# Substitutions in a minibinder for a chemoreceptor zinc-binding domain

The target was a chemoreceptor zinc-binding domain-containing protein from Pseudomonadota.

Target sequence: MNFLEIISAHVRWKQRLLDYIADSSEKLDPALVGADDHCKLGKWIYGEGQAYAGLPHFEKVRAEHANFHKHAAAVVTFVNLGDHATAQQVLNGEYAKTSNSLKREIIVLAQEVGATPEP

Starting binder sequence: SYSDEELRALGVDPDLYRPAVESAAAYEAEPKAFWALSPAERKRKFRREGEEEIERARKLYRGEISD

Structure prediction before any mutation:
Amino acid sequence: MNFLEIISAHVRWKQRLLDYIADSSEKLDPALVGADDHCKLGKWIYGEGQAYAGLPHFEKVRAEHANFHKHAAAVVTFVNLGDHATAQQVLNGEYAKTSNSLKREIIVLAQEVGATPEP
Amino acid sequence: SYSDEELRALGVDPDLYRPAVESAAAYEAEPKAFWALSPAERKRKFRREGEEEIERARKLYRGEISD
């Protein structure tokens, strides 16, 4: 797992959401945004990452990543309603909290799996 | 404002997002500075912030800083 690439992709999600608040002429579907299995991290979690299933930090990454997509979907939902103020509060509130927690858990997991002893 | 039933119908958990709805009502007046940026200025700001976040992540991974 390339943790920097994963974090970079999730940093770009914030940009996508801010761009959507600025211009929502081409509507996004909250159900698609909320799905946690289409992105690179999601594909890893439900694919090769299953080798680490049961590790506490793996399970934390999976849970926080699902919440991250839930919060992103909530931002899109409020933008689609024309409620940009609420969308921004979600982005600055629960989304930001979860994004920060997810990034920390990805780093800790990377340290654990990247720290395997050499022979 | 939104009732709990309206939020649930939209797929939005009212317990989780009620604070955002309430905060928006209180602070609705002034997110102006960011939205006054041109599209080019926003893209530049995002690139700079993204680079800073990646560098922070690298330092955290190496143990050079702590949260």
């Amino acid at each position: 797992m390339n943790f920097l690439e994963i974090i970079s992709a999730h940093v770009r999600w914030k940009q996508r959401l801010l761009d959507y608040i600025a211009d929502s002429s081409e509507k996004l579907d909250p159900a698609l945004v909320g799905a946690d299995d289409h992105c690179k991290l999601g594909k890893w979690i439900y694919g090769e990452g299953q080798a680490y299933a049961g590790l506490p930090h793996f399970e934390k990454v999976r849970a926080e990543h699902a919440n991250f997509h839930k919060h992103a979907a909530a931002v899109v939902t409020f933008v689609n309603l024309g409620d940009h103020a609420t969308a921004q509060q979600v982005l600055n509130g629960e989304y930001a909290k979860t994004s920060n927690s997810l990034k920390r858990e990805i780093i800790v997991l990377a340290q654990e799996v990247g720290a395997t002893p050499e022979p | 404002s939104y009732s709990d039933e309206e939020l649930r119908a939209l797929g939005v958990d009212p317990d989780l997002y009620r604070p955002a709805v309430e905060s928006a009502a209180a602070y609705e007046a002034e997110p102006k500075a960011f939205w006054a940026l041109s599209p080019a200025e926003r893209k530049r700001k995002f690139r700079r912030e993204g680079e800073e976040e990646i560098e922070r992540a690298r330092k955290l991974y190496r143990g050079e800083i702590s949260d």

All structures and effects on binding were computed predictions, not measurements.

## Trial 1

The binder received glutamate in place of Phe46, which lay against target Gln15 and Leu18, and arginine in place of Ala57, which touched target Ile7. The mutant's predicted binding was greatly diminished, and the starting design remained the current lead. No reliable pose emerged. Either new charge may have been poorly tolerated beside nonpolar target side chains.

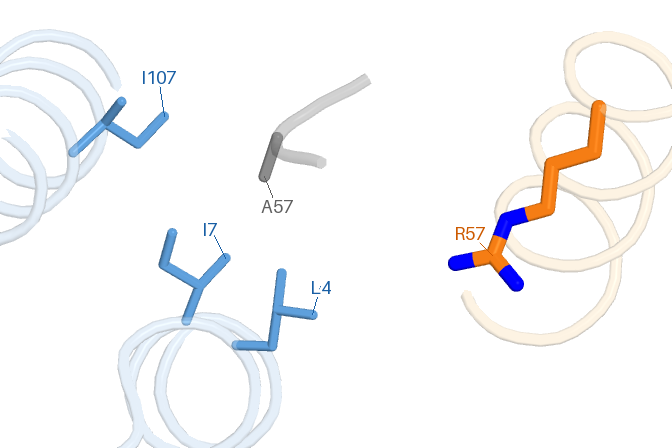
Arginine in place of Ala57, overlaid on the earlier pose near target Leu4, Ile7 and Ile107, with the old side chain gray, the new one orange and target residues blue. Dashes in these pictures mark polar contacts in a single prediction; the text counts only contacts that most of the models share.

## Trial 2

Arginine was put in place of Tyr61, which contacted target Phe3, Ala110 and Gln111 and shared a backbone hydrogen bond with Gln111. Where this substitution was made, predicted affinity fell far below the current lead's. The binder could not be placed with confidence. This largely nonpolar patch probably suited an aromatic ring better than a flexible, charged chain.

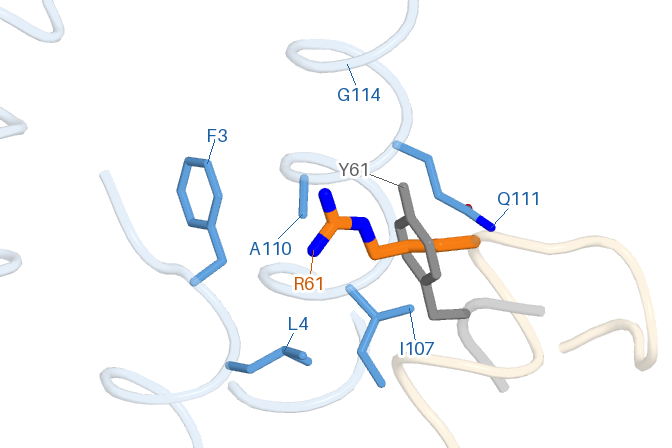
Arginine in place of Tyr61, near target Phe3, Ala110 and Gln111.

## Trial 3

Leucine was tried in place of Trp35, which covered target Leu18, Ile21, Ala22 and Gln88 and hydrogen-bonded to the last. Predicted affinity afterward stood about level with that of the current lead, which was kept. Leucine retained only the Ala22 contact, suggesting that the large ring and its hydrogen bond were dispensable.

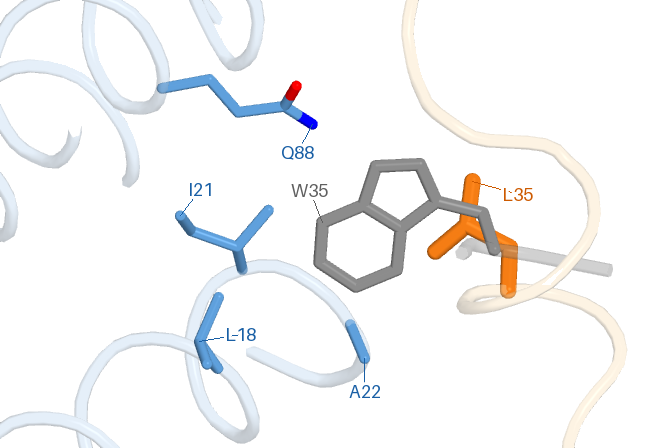
Leucine in place of Trp35, with target Leu18, Ile21, Ala22 and Gln88.

## Trial 4

Alanine went in place of Pro19, a residue of the second helix with no steady target contact. Predicted binding under this substitution was improved, and the variant became the current lead.

Ala19 touched target Glu94, which binder Leu16 released. Binder Tyr17 exchanged its packing and hydrogen bond with target His71 for contacts with target Phe78 and Thr86. Proline lacks the amide hydrogen used in helical bonding, so alanine may have let the helix settle more favorably.

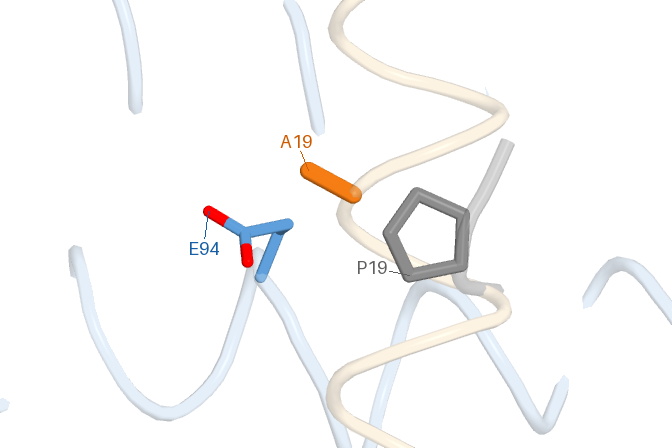
Alanine in place of Pro19 beside target Glu94, with the old binder overlaid on the new pose.

## Trial 5

The second helix received glycine in place of Ala24, which rested on target Gln89, and arginine in place of Pro31, which had no consistent target partner. The mutant's modelled binding was enhanced, and both substitutions passed into the current lead.

Gly24 only grazed Gln89, while Arg31 packed against target Gln88 and binder Trp35 gained a hydrogen bond to it. A salt bridge from binder Arg42 to target Asp19 disappeared, as did a backbone hydrogen bond between binder Phe46 and target Gln15. Removing another helical proline may have helped, but neither substitution was tested alone.

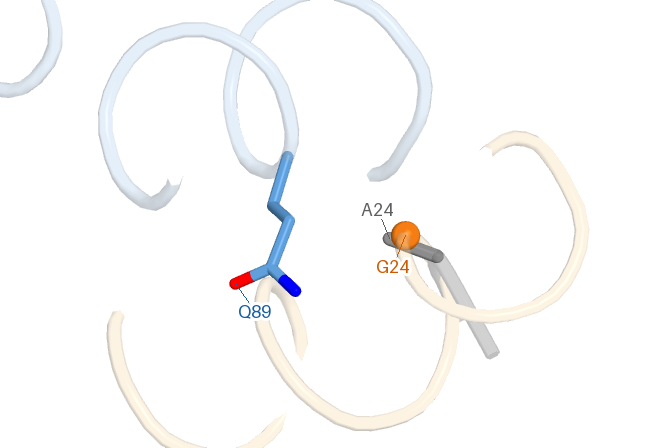
Glycine in place of Ala24, beside target Gln89.

## Trial 6

Tyrosine was put in place of Phe34, and proline in place of Phe46. Both original rings touched target Leu18, and Phe46 also met target Gln15. Where these changes were made, computed affinity dropped steeply, and the current lead stayed. There was no dependable pose to inspect. Proline could have distorted the third helix, although a cost from tyrosine's hydroxyl could not be excluded.

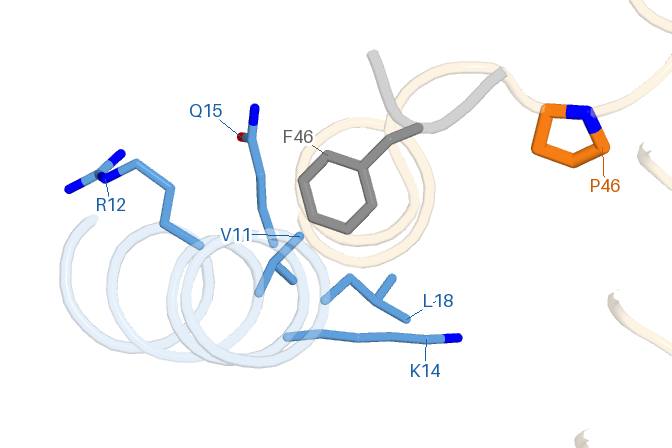
Proline in place of Phe46, overlaid on the earlier pose near target Gln15 and Leu18.

## Trial 7

Tyrosine went in place of Ser23, which lightly brushed target Gly93. Predicted affinity then stood below that of the current lead. The ring packed against Gly93 and binder Leu16 reached target Glu94, but binder Tyr27 lost target Asn92. A bulky residue so near the target backbone probably disturbed its neighbors' fit.

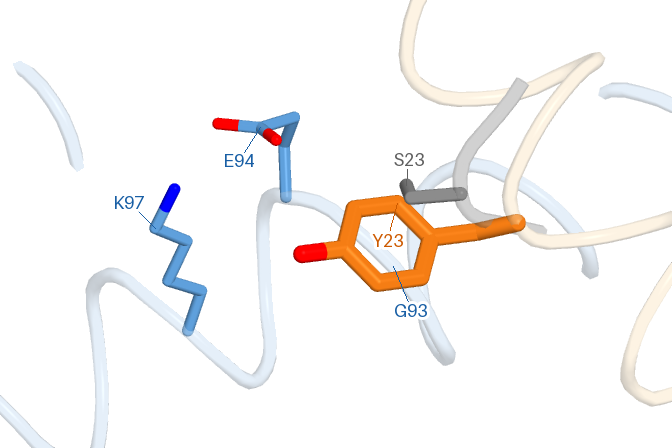
Tyrosine in place of Ser23, with target Gly93, Glu94 and Lys97.

## Trial 8

This trial combined threonine in place of Ala20, which sat against target Gln89 and Val90, with serine in place of Phe34, which touched target Leu18. Modelled binding was severely impaired relative to the current lead.

Thr20 kept alanine's partners, but Ser34 made no steady contact, and binder Trp35 lost target Ile21 and Ala22. Erosion of this hydrophobic cluster was a plausible cause, though branched threonine may also have fitted the helix poorly.

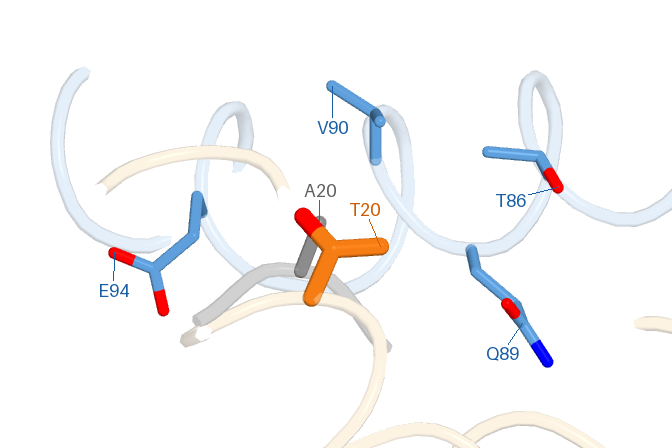
Threonine in place of Ala20, near target Gln89 and Val90.

## Trial 9

Glutamate was introduced in place of both Leu16, which contacted target His71, Ala74 and Val90, and Ala19, which touched target Glu94. The mutant's predicted binding was far weaker than the current lead's, and its pose was uncertain. Charge repulsion near Glu94 and the loss of leucine's nonpolar surface were both possible reasons.

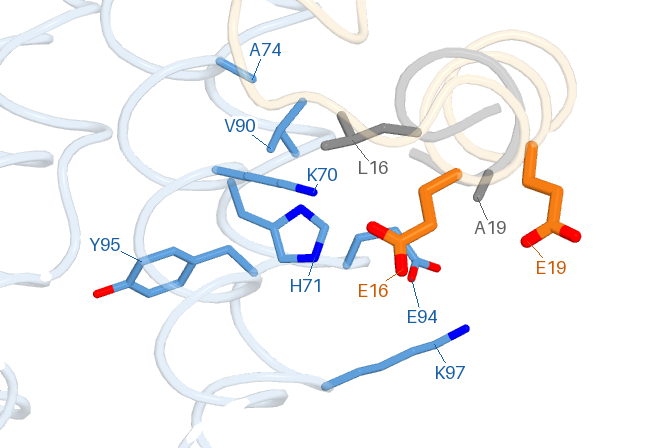
Glutamate in place of Leu16 and Ala19, overlaid on the earlier pose near target His71, Val90 and Glu94.

## Trial 10

The binder received glutamine in place of Glu53 and histidine in place of Tyr61. Glu53 had touched target Val11 and formed a salt bridge with target Lys103, while Tyr61 had lain against target Ala110 and Gln111. With these changes, expected affinity fell far below the current lead's.

No trustworthy pose resulted. Glutamine lacks the charge for a salt bridge, and histidine is smaller and more polar than tyrosine, so either could have contributed.

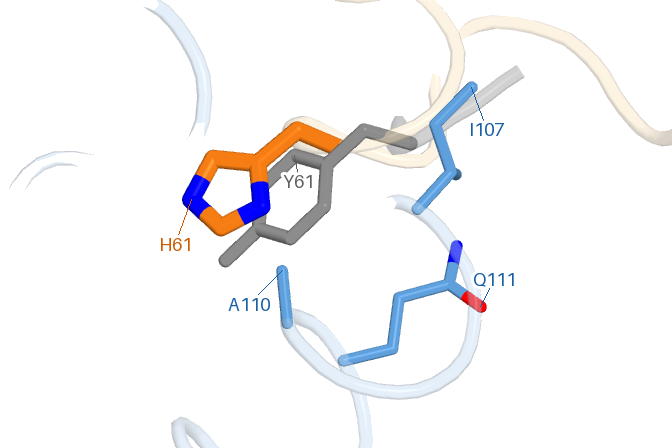
Histidine in place of Tyr61, with target Ile107, Ala110 and Gln111.

## Trial 11

Histidine went in place of Val12, a loop residue touching target Thr77 and Phe78, and valine in place of Arg58, which touched target Leu4. Computed affinity afterward stood far below that of the current lead.

His12 met target Ala74 and hydrogen-bonded to Thr77 but left Phe78, while Val58 still reached Leu4. The new bond may not have repaid the lost hydrophobic packing, and valine's low helix propensity may have added a cost.

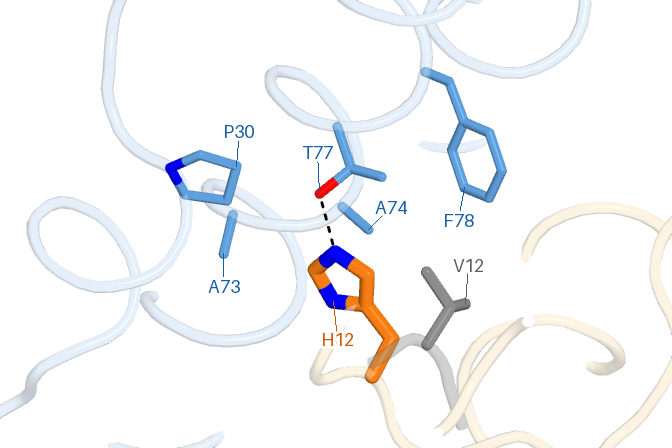
Histidine in place of Val12, near target Ala74, Thr77 and Phe78.

## Trial 12

Glutamate was put in place of Tyr17, which contacted target Phe78 and Thr86, and asparagine in place of Ile54, which contacted target Ile7 and Ser8. Predicted binding under this pair was greatly impaired, and the current lead was retained.

The binder shifted. Glu17 hydrogen-bonded to target His71 and touched target Ala74 and Val90, while Asn54 moved to target Val11. The polar replacements probably made poor partners for Phe78 and Ile7, though their effects could not be separated.

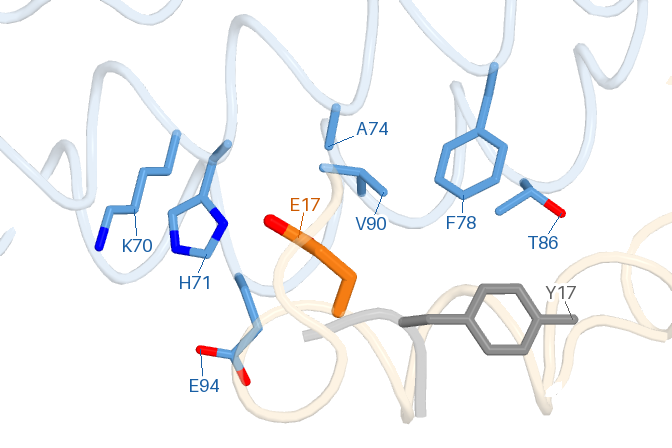
Glutamate in place of Tyr17, near target His71, Phe78 and Thr86.

## Trial 13

The variant carried isoleucine in place of Leu10, which rested on target Leu81, and serine in place of Ile54, the partner of target Ile7 and Ser8. Its modelled binding was sharply diminished compared with the current lead's.

Ile10 moved to target Thr77, and binder Tyr2 also lost Leu81. Ser54 hydrogen-bonded to Ser8 but no longer covered Ile7. Reduced hydrophobic burial at either site could have explained the result.

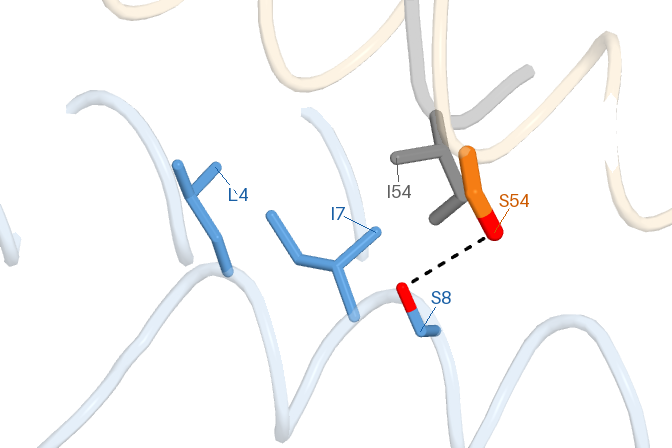
Serine in place of Ile54, with target Leu4, Ile7 and Ser8.

## Trial 14

Arginine went in place of Ala20, which faced target Gln89 and Val90, and glutamine in place of Trp35, which engaged target Leu18, Ile21, Ala22 and Gln88. Where both substitutions were made, predicted affinity sank far below the current lead's.

Arg20 kept only Gln89, and Gln35 only Ala22. The pose changed, with binder Tyr2 and Leu10 leaving target Leu81. Since leucine at position 35 had shed the same contacts with little effect, arginine's bulk or glutamine's polarity seemed a likelier cause than those losses.

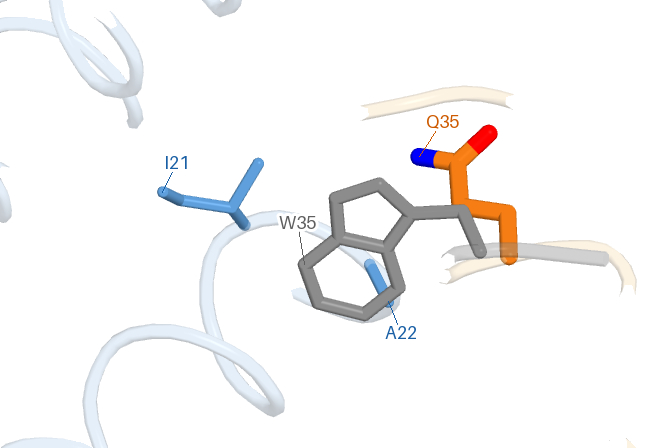
Glutamine in place of Trp35 near target Ile21 and Ala22, with the old binder overlaid on the new pose.

## Trial 15

Threonine was tried in place of Ser23, which skimmed target Gly93, along with phenylalanine in place of Trp35, the partner of target Leu18, Ile21, Ala22 and Gln88. Expected affinity stood below that of the current lead.

Thr23 made only glancing contact with target Gly93 and Glu94, and Phe35 kept Ile21 and Ala22. The contacts did not explain the decline, since leucine at position 35 had been tolerated while keeping less.

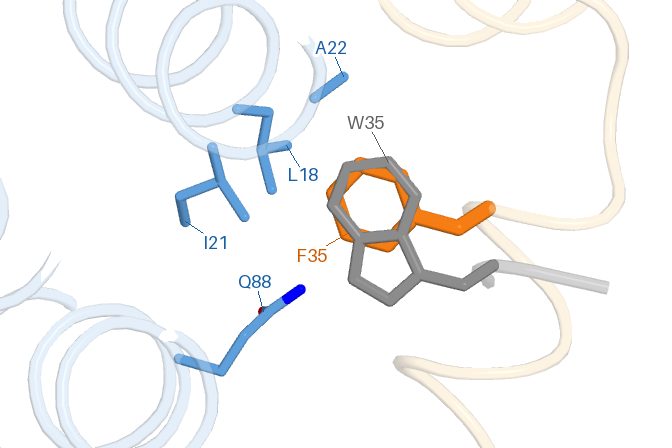
Phenylalanine in place of Trp35, with target Leu18, Ile21, Ala22 and Gln88.

## Trial 16

The binder received histidine in place of Leu16, which touched target His71, Ala74 and Val90, and tyrosine in place of Glu53, which touched target Val11 and paired with target Lys103. Computed binding was heavily impaired relative to the current lead, and no clear pose was found. Removing the salt bridge or making position 16 more polar may have been responsible.

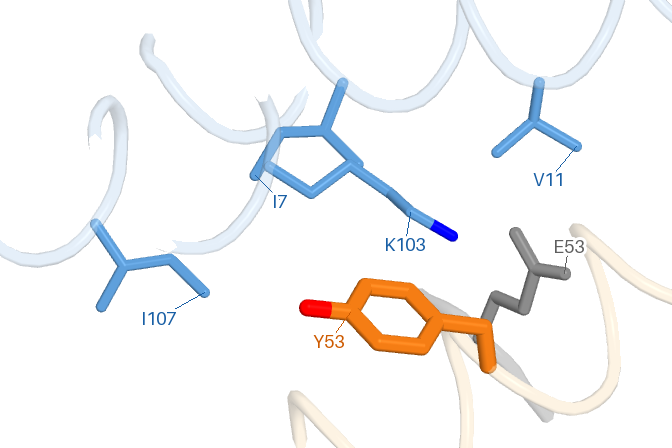
Tyrosine in place of Glu53, overlaid on the earlier pose near target Val11 and Lys103.

## Trial 17

Leucine went in place of Phe46, which contacted target Gln15 and Leu18, and phenylalanine in place of Tyr61, which contacted target Ala110 and Gln111. The mutant's predicted binding was enhanced, and it became the current lead.

Both positions kept their partners. Leu46 added a backbone hydrogen bond with Gln15, and Phe61 also reached target Phe3. Elsewhere, binder Ala20 touched target Glu94 and binder Ser23 hydrogen-bonded to it, while binder Leu16 traded target Val90 for Lys70. Slightly smaller, nonpolar side chains may have seated the third helix better, but neither could be credited alone.

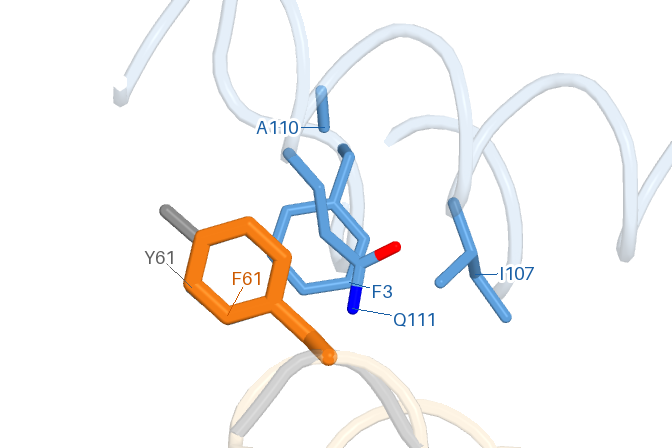
Phenylalanine in place of Tyr61, with target Phe3, Ile107, Ala110 and Gln111.

## The final design

The best design carried alanine in place of Pro19, glycine in place of Ala24, arginine in place of Pro31, leucine in place of Phe46 and phenylalanine in place of Tyr61. Its predicted binding was far better than the starting design's, and its interface was modelled with confidence.

Final binder sequence: SYSDEELRALGVDPDLYRAAVESGAAYEAERKAFWALSPAERKRKLRREGEEEIERARKLFRGEISD

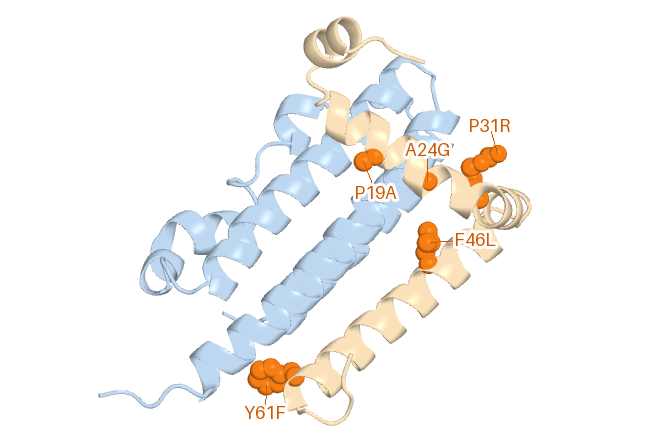
The final complex, with the target pale blue, the binder pale orange and side chains differing from the start as orange spheres.

## What the target wants from a binder

The predictions favored hydrophobic coverage of several patches, although paired substitutions left many individual preferences uncertain. Binder Tyr2, Leu7, Leu10, Val12 and Tyr17 covered the surface around target Phe78 and Leu81. Binder Phe34, Trp35 and Leu46 surrounded target Leu18, with leucine also tolerated at position 35. Binder Ile54 covered target Ile7, and a nonpolar aromatic ring at position 61 suited target Phe3 and Ala110.

Near target Gln89 to Glu94, the favored design had small residues at binder positions 19, 20, 23 and 24. It also kept Leu16 against target His71, and salt bridges from binder Glu53 and Asp67 to target Lys103 and Arg104, respectively.

The predictions argued against helical prolines at binder positions 19, 31 and 46, bulk at 20 or 23, acidic residues beside target Glu94, and loss of the charge at position 53. Most consistently, they disfavored variants that put polar or charged side chains in place of hydrophobic contacts, even when a new hydrogen bond formed.